# Substitutions in a nanobody against toxin RelE1

The target is toxin RelE1 from Devosia: MPHLAYTDQALRDLQRLRAFLLVKNLRAAARAGETILSYLDALETAPEIGRPLDAKRRELVIPFSNGGYVALYEYLPLENLIVVQSIRHQNEISGG

The starting nanobody, numbered sequentially along its chain, is: EVQLVESGGGLVQAGGSLRLSCVASGITISGRTLAWYRQPPGNERDWVATIKPTGTHYADSVKGRFTVSRDNAKNTLYLQMNSLEPEDTATYYCWDYHEIIWGQGTLVTVSS

Here is the predicted structure of the unmutated complex.
Amino acid sequence: MPHLAYTDQALRDLQRLRAFLLVKNLRAAARAGETILSYLDALETAPEIGRPLDAKRRELVIPFSNGGYVALYEYLPLENLIVVQSIRHQNEISGG
Amino acid sequence: EVQLVESGGGLVQAGGSLRLSCVASGITISGRTLAWYRQPPGNERDWVATIKPTGTHYADSVKGRFTVSRDNAKNTLYLQMNSLEPEDTATYYCWDYHEIIWGQGTLVTVSS
Repeated sequence: MPHLAYTDQALRDLQRLRAFLLVKNLRAAARAGETILSYLDALETAPEIGRPLDAKRRELVIPFSNGGYVALYEYLPLENLIVVQSIRHQNEISGG
Repeated sequence: EVQLVESGGGLVQAGGSLRLSCVASGITISGRTLAWYRQPPGNERDWVATIKPTGTHYADSVKGRFTVSRDNAKNTLYLQMNSLEPEDTATYYCWDYHEIIWGQGTLVTVSS
């Protein structure tokens, strides 16, 4: 199974998203975090589930509540690696 | 409150060794996925190593030289770094995937 790793941007995105929700609702922040990580962990067993964006990158839609999140990732089968590059709220403008 | 505190960094000559520690509080590290990342001066944070209940994983640049481990009784994650090179100079952070948190980091400087 490929291993899941995060770029510096993806780590900062996770912290930003968690911090935003904590200001509004502690329980919602916990549920959103668990949902995001659960969907990302599923990539280790189904690395090609995300929608192809270009030759290298895929986009994983993570439904949550009235919206959701979008994770941009790259599957590197030769390195046995999945690299999460960024995570955004679905209401943000898609940058791919 | 969940906290991760890294320590053990310092100045070391190329070829030397250091062991970094990450002491956790507010969580129990047993059964969790944790990782080490490093940030070279003026650069982005790079993945170094991950420890899962099922095993360990390493970036190609450190494989064979670094070993990640944990001591559940001390609630502490370790990174043993051997055969250090100047390119290993960075601030090292431990990261908890479940709480989405890392510590303040510990600086490792490898002199030639």

Every structure and every change in binding described here comes from computation, not measurement.

## 1. Thr50 to Gly

The binder's Thr50, in CDR2, rests against target His3 and hydrogen-bonds to it. Our model suggests that Thr50 to Gly greatly hinders recognition of the target. No reliable pose emerges, but glycine has no side chain with which to hold His3, which probably explains the loss. The starting sequence remains the running best.

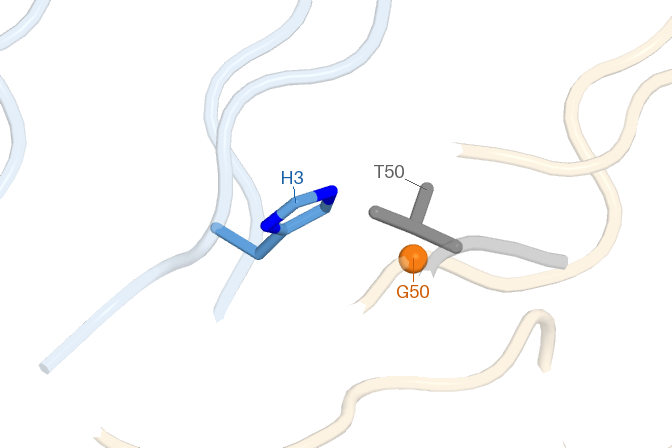
Thr50 to Gly beside target His3, with the old side chain gray, the new residue orange and the target blue. These views use one predicted model apiece and draw its polar contacts as dashes; a bond that most other predictions lack is treated as absent in the text.

## 2. Ile101 to Thr

Ile101, in CDR3, only grazes target Gln15. With threonine here, predicted binding is essentially unchanged from the running best. Thr101 finds no lasting partner, and binder Thr50 loses its packing on target His3. Position 101 seems peripheral, and isoleucine stays.

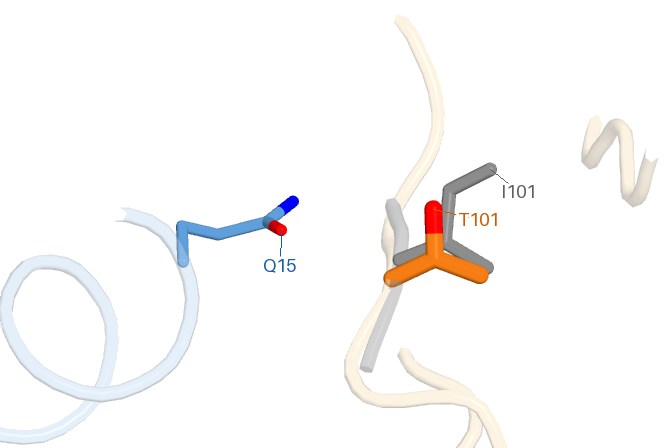
Ile101 to Thr beside target Gln15.

## 3. Lys52 to His

Lys52, in CDR2, forms a salt bridge with target Glu44. Given histidine instead, the binder is expected to bind less readily. His52 makes no stable contact, probably because it is shorter and mostly uncharged, so lysine stays.

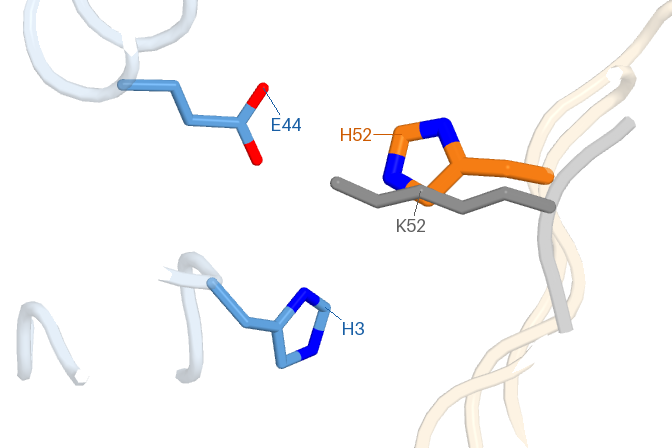
Lys52 to His with target His3 and Glu44.

## 4. Thr50 to Arg

This substitution puts a long, charged side chain where threonine hydrogen-bonds to target His3. The variant is predicted to bind far less avidly than the running best and is dropped. The binder cannot be placed with confidence; arginine plausibly takes too much room to reproduce threonine's close fit.

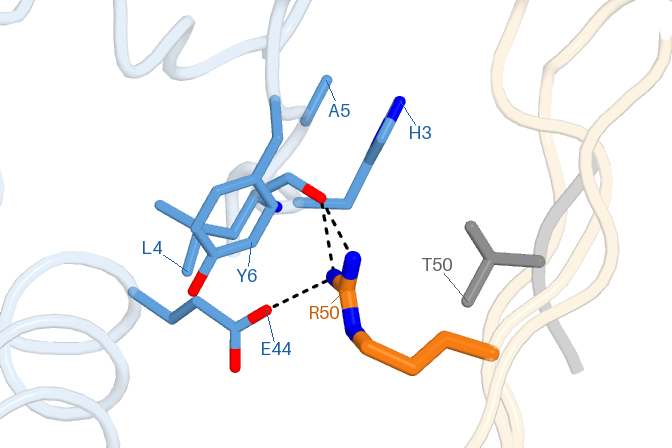
Thr50 to Arg with target His3, Leu4, Ala5, Tyr6 and Glu44.

## 5. Thr50 to Tyr

Tyrosine offers a hydroxyl, as does the threonine facing target His3, but carries it on a ring. The predicted interface is much poorer than that of the running best, so threonine stays. There is no dependable pose to inspect, though a hydroxyl held so far from the backbone probably cannot make the same bond.

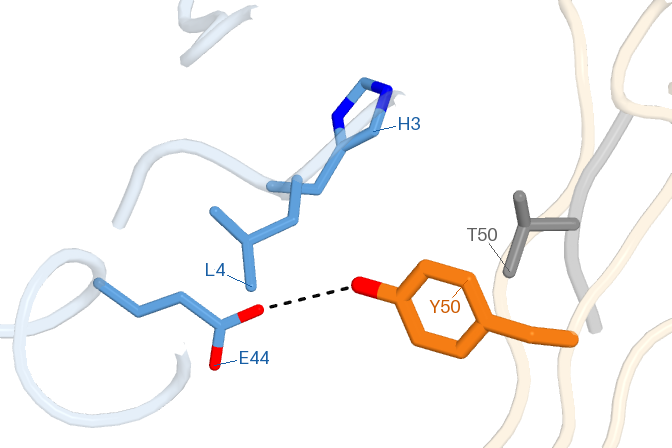
Thr50 to Tyr with target His3, Leu4 and Glu44.

## 6. His98 to Asn

His98, in CDR3, brushes target Leu37. Our model suggests that His98 to Asn has little effect on recognition. Asparagine touches Leu37 just as lightly, while binder Thr50 loses its packing on target His3. Neither side chain appears to contribute much at position 98, and histidine is retained.

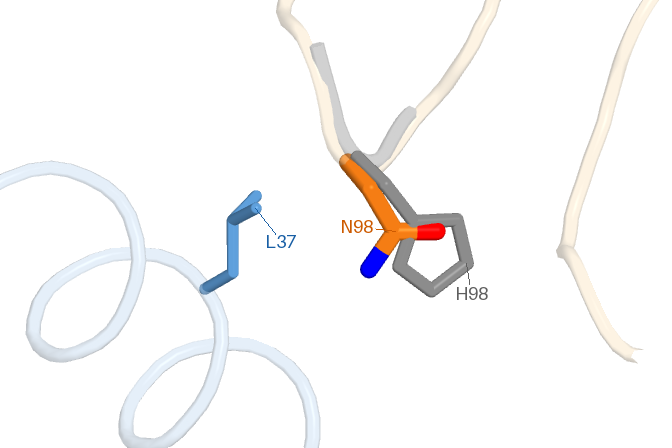
His98 to Asn beside target Leu37.

## 7. Lys52 to Thr

A short, branched, neutral residue replaces the lysine paired with target Glu44. Relative to the running best, predicted binding deteriorates sharply, and the design is set aside. No trustworthy pose results. Losing the charge may contribute, but the contacts do not explain why threonine fares worse than histidine.

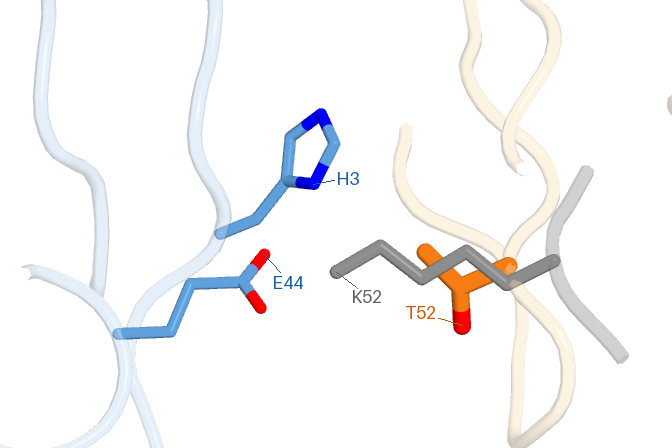
Lys52 to Thr with target His3 and Glu44.

## 8. Ile101 to Lys

This design puts a positive charge where isoleucine skims target Gln15. The binder is expected to bind much as before, and the substitution is not kept. Lys101 has no persistent contact, although binder Trp95 now packs against Gln15. Tolerance of both threonine and lysine suggests that this position faces mostly solvent.

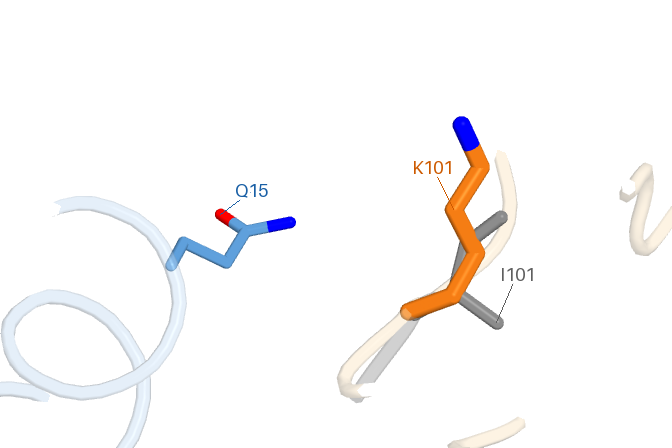
Ile101 to Lys beside target Gln15.

## 9. Tyr97 to Ile

Tyr97, in CDR3, lies against Tyr6 on a target strand. The isoleucine variant is predicted to bind more avidly, and it becomes the running best. Ile97 packs instead against Leu37 on a target helix. A smaller, aliphatic side chain may fit against that leucine more comfortably than the ring can.

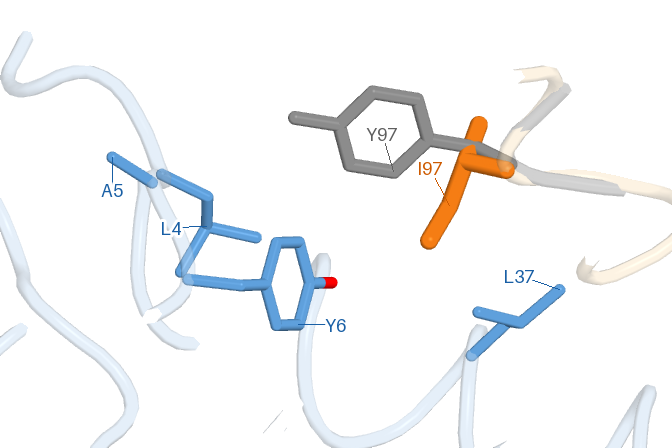
Tyr97 to Ile with target Leu4, Ala5, Tyr6 and Leu37.

## 10. Ile100 to Lys

Ile100, in CDR3, sits against Leu14, Gln15 and Arg18 along a target helix. With lysine, the computed interface is far worse than that of the running best, so isoleucine stays. The complex has no convincing pose. Plausibly the new charge is repelled by Arg18 and is costly to bury beside Leu14.

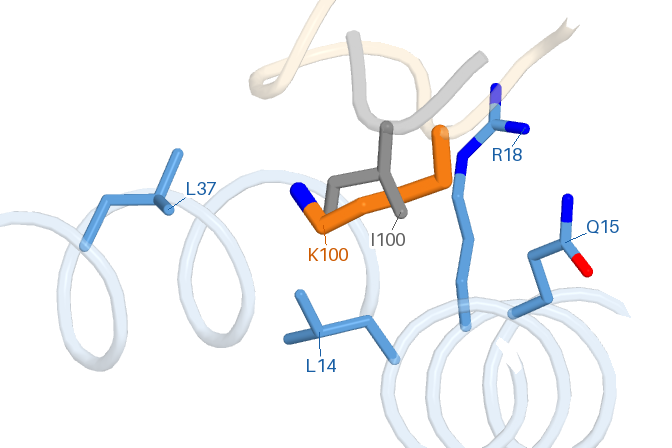
Ile100 to Lys with target Leu14, Gln15, Arg18 and Leu37.

## 11. Trp95 to Phe

In the running best, Trp95 of CDR3 contacts target Leu11 and Leu14. Our model suggests that Trp95 to Phe leaves recognition about the same. Phenylalanine gives up Leu14 but keeps Leu11, so a smaller aromatic ring apparently supplies enough packing. Tryptophan is retained.

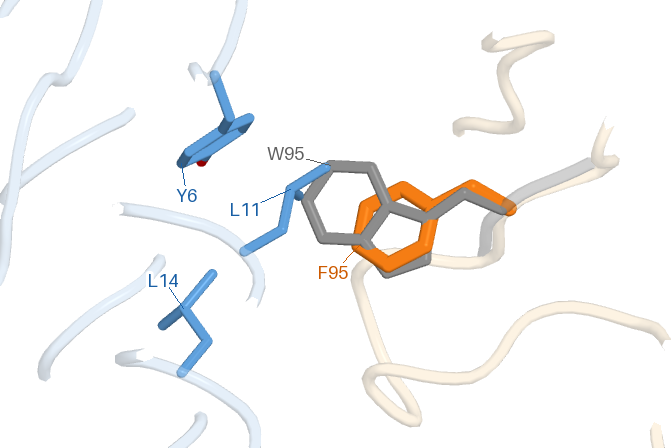
Trp95 to Phe with target Tyr6, Leu11 and Leu14.

## 12. Ile100 to Glu

Here an acid replaces the isoleucine covering target Leu14, Gln15 and Arg18. Predicted binding holds roughly level with the running best, which stands. Glu100 packs only against Arg18 and forms a salt bridge with it.

Elsewhere, binder Tyr37 and Trp102 lose their packing on target Tyr6 and Gln15, respectively, and binder Arg45 loses its backbone hydrogen bond to target Asp8. The new charge pair probably offsets these losses, which would also fit the poor result with lysine.

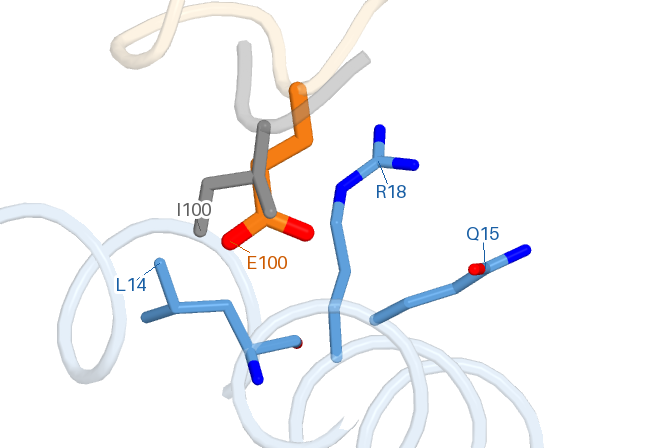
Ile100 to Glu with target Leu14, Gln15 and Arg18.

## 13. Ile97 to Lys

Ile97 leans on target Leu37. With lysine in its place, the binder is predicted to bind more readily, and this design becomes the running best. Lys97 keeps the Leu37 contact and adds a salt bridge to target Asp41. Its methylene chain probably does the work of isoleucine, while its amine reaches the acid one helical turn along.

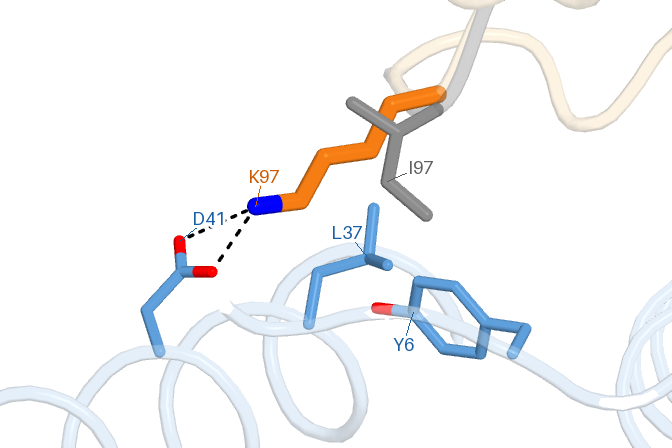
Ile97 to Lys with target Tyr6, Leu37 and Asp41.

## 14. Trp95 to Ser

Trp95 now packs against target Tyr6 and Leu11. The serine variant is expected to bind far less avidly than the running best and is dropped. Ser95 makes no sustained contact. Binder Thr50 also lets go of target His3, and binder Lys97 no longer packs against target Leu37.

Binder Arg45, His57 and His98 gain contacts with target Leu11, His3 and Leu37, respectively, but these apparently cannot compensate. Since phenylalanine is tolerated, the likely problem is lost hydrophobic bulk.

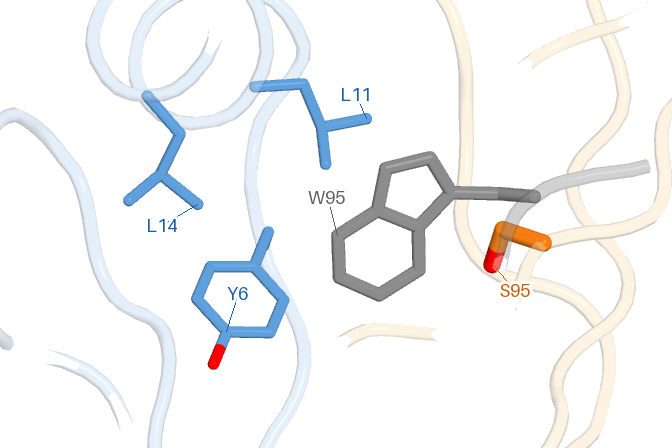
Trp95 to Ser with target Tyr6, Leu11 and Leu14.

## 15. Lys52 to Asn

A neutral amide replaces the lysine that bridges to target Glu44. The modelled interface is about as good as that of the running best, and lysine stays. Asn52 has no steady partner, so the salt bridge seems dispensable here. Asparagine may suit the loop better than histidine or threonine, or Lys97 may now cushion the loss; the contacts do not settle this.

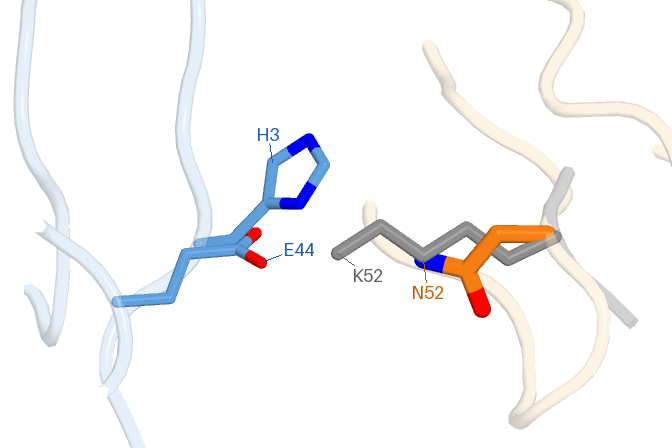
Lys52 to Asn with target His3 and Glu44.

## 16. Thr50 to Met

Thr50 still packs against target His3 and hydrogen-bonds to it. Our model suggests that Thr50 to Met severely hinders recognition, so it is not kept. Methionine only grazes target Leu4, while binder Tyr37 and Trp47 lose their packing on target Tyr6 and Leu81, respectively. The longer side chain probably disturbs the neighbouring fit as well as forfeiting the hydrogen bond.

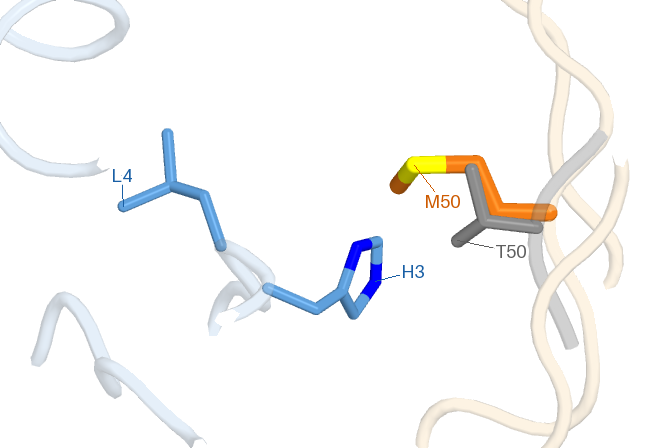
Thr50 to Met with target His3 and Leu4.

## 17. Thr50 to Gly

Glycine again replaces the threonine that holds target His3, this time with Lys97 present. Predicted binding deteriorates relative to the running best, though less steeply than in the first design. Gly50 makes no stable contact, which suggests that avoiding bulk is not enough and that the His3 interaction itself matters. Threonine stays.

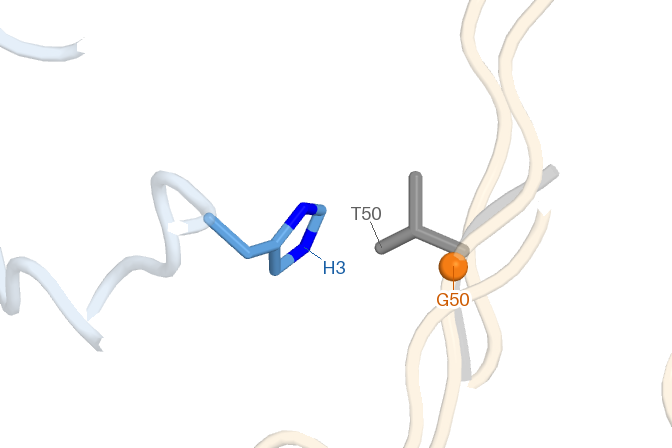
Thr50 to Gly beside target His3.

## 18. Ile100 to Val

Valine trims one carbon from the isoleucine spanning target Leu14, Gln15 and Arg18. The binder is expected to bind about as before, and the running best is unchanged. Val100 touches only Leu14, which suggests that this hydrophobic contact can suffice.

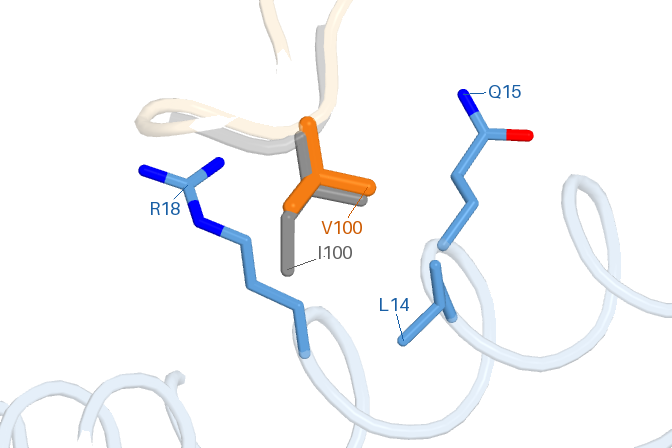
Ile100 to Val with target Leu14, Gln15 and Arg18.

## The best design and what the target wants

The best design overall is design 13: EVQLVESGGGLVQAGGSLRLSCVASGITISGRTLAWYRQPPGNERDWVATIKPTGTHYADSVKGRFTVSRDNAKNTLYLQMNSLEPEDTATYYCWDKHEIIWGQGTLVTVSS

It differs from the start only by Tyr97 to Lys, reached by way of isoleucine. It is predicted to bind far better than the starting nanobody, with moderate confidence in the modelled interface.

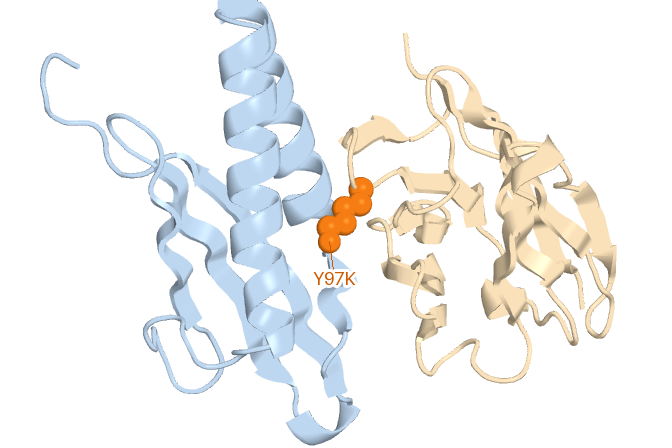
The final complex, with the target pale blue, the binder pale orange and the side chain from Tyr97 to Lys as orange spheres.

The predictions favor a CDR3 that combines hydrophobic packing with complementary charge. At position 97, lysine does best of the residues tried, reaching both Leu37 and Asp41 of the target. Position 95 favors an aromatic ring, tryptophan or phenylalanine, over target Leu11; serine is costly. Position 100 accepts isoleucine or valine against target Leu14, or glutamate paired with target Arg18, but lysine is strongly disfavored. Positions 98 and 101 appear tolerant.

In CDR2, the predictions favor threonine at position 50 against target His3, and disfavor both glycine and bulky replacements. Lysine at 52, opposite target Glu44, is the safest choice: asparagine is tolerated alongside Lys97, whereas histidine and threonine do poorly in the starting background.

The rest of the modelled interface is untested by substitution. Framework residues Tyr37, Trp47 and Trp102 together cover target His3, Ala5, Tyr6, Leu11, Gln15 and Leu81, and binder His57 also touches His3. Binder Arg45 and Glu99 form salt bridges with target Asp8 and Arg18, respectively. The binder's own Glu44 lies close to target Asp8, a pairing of like charges that may be unfavorable.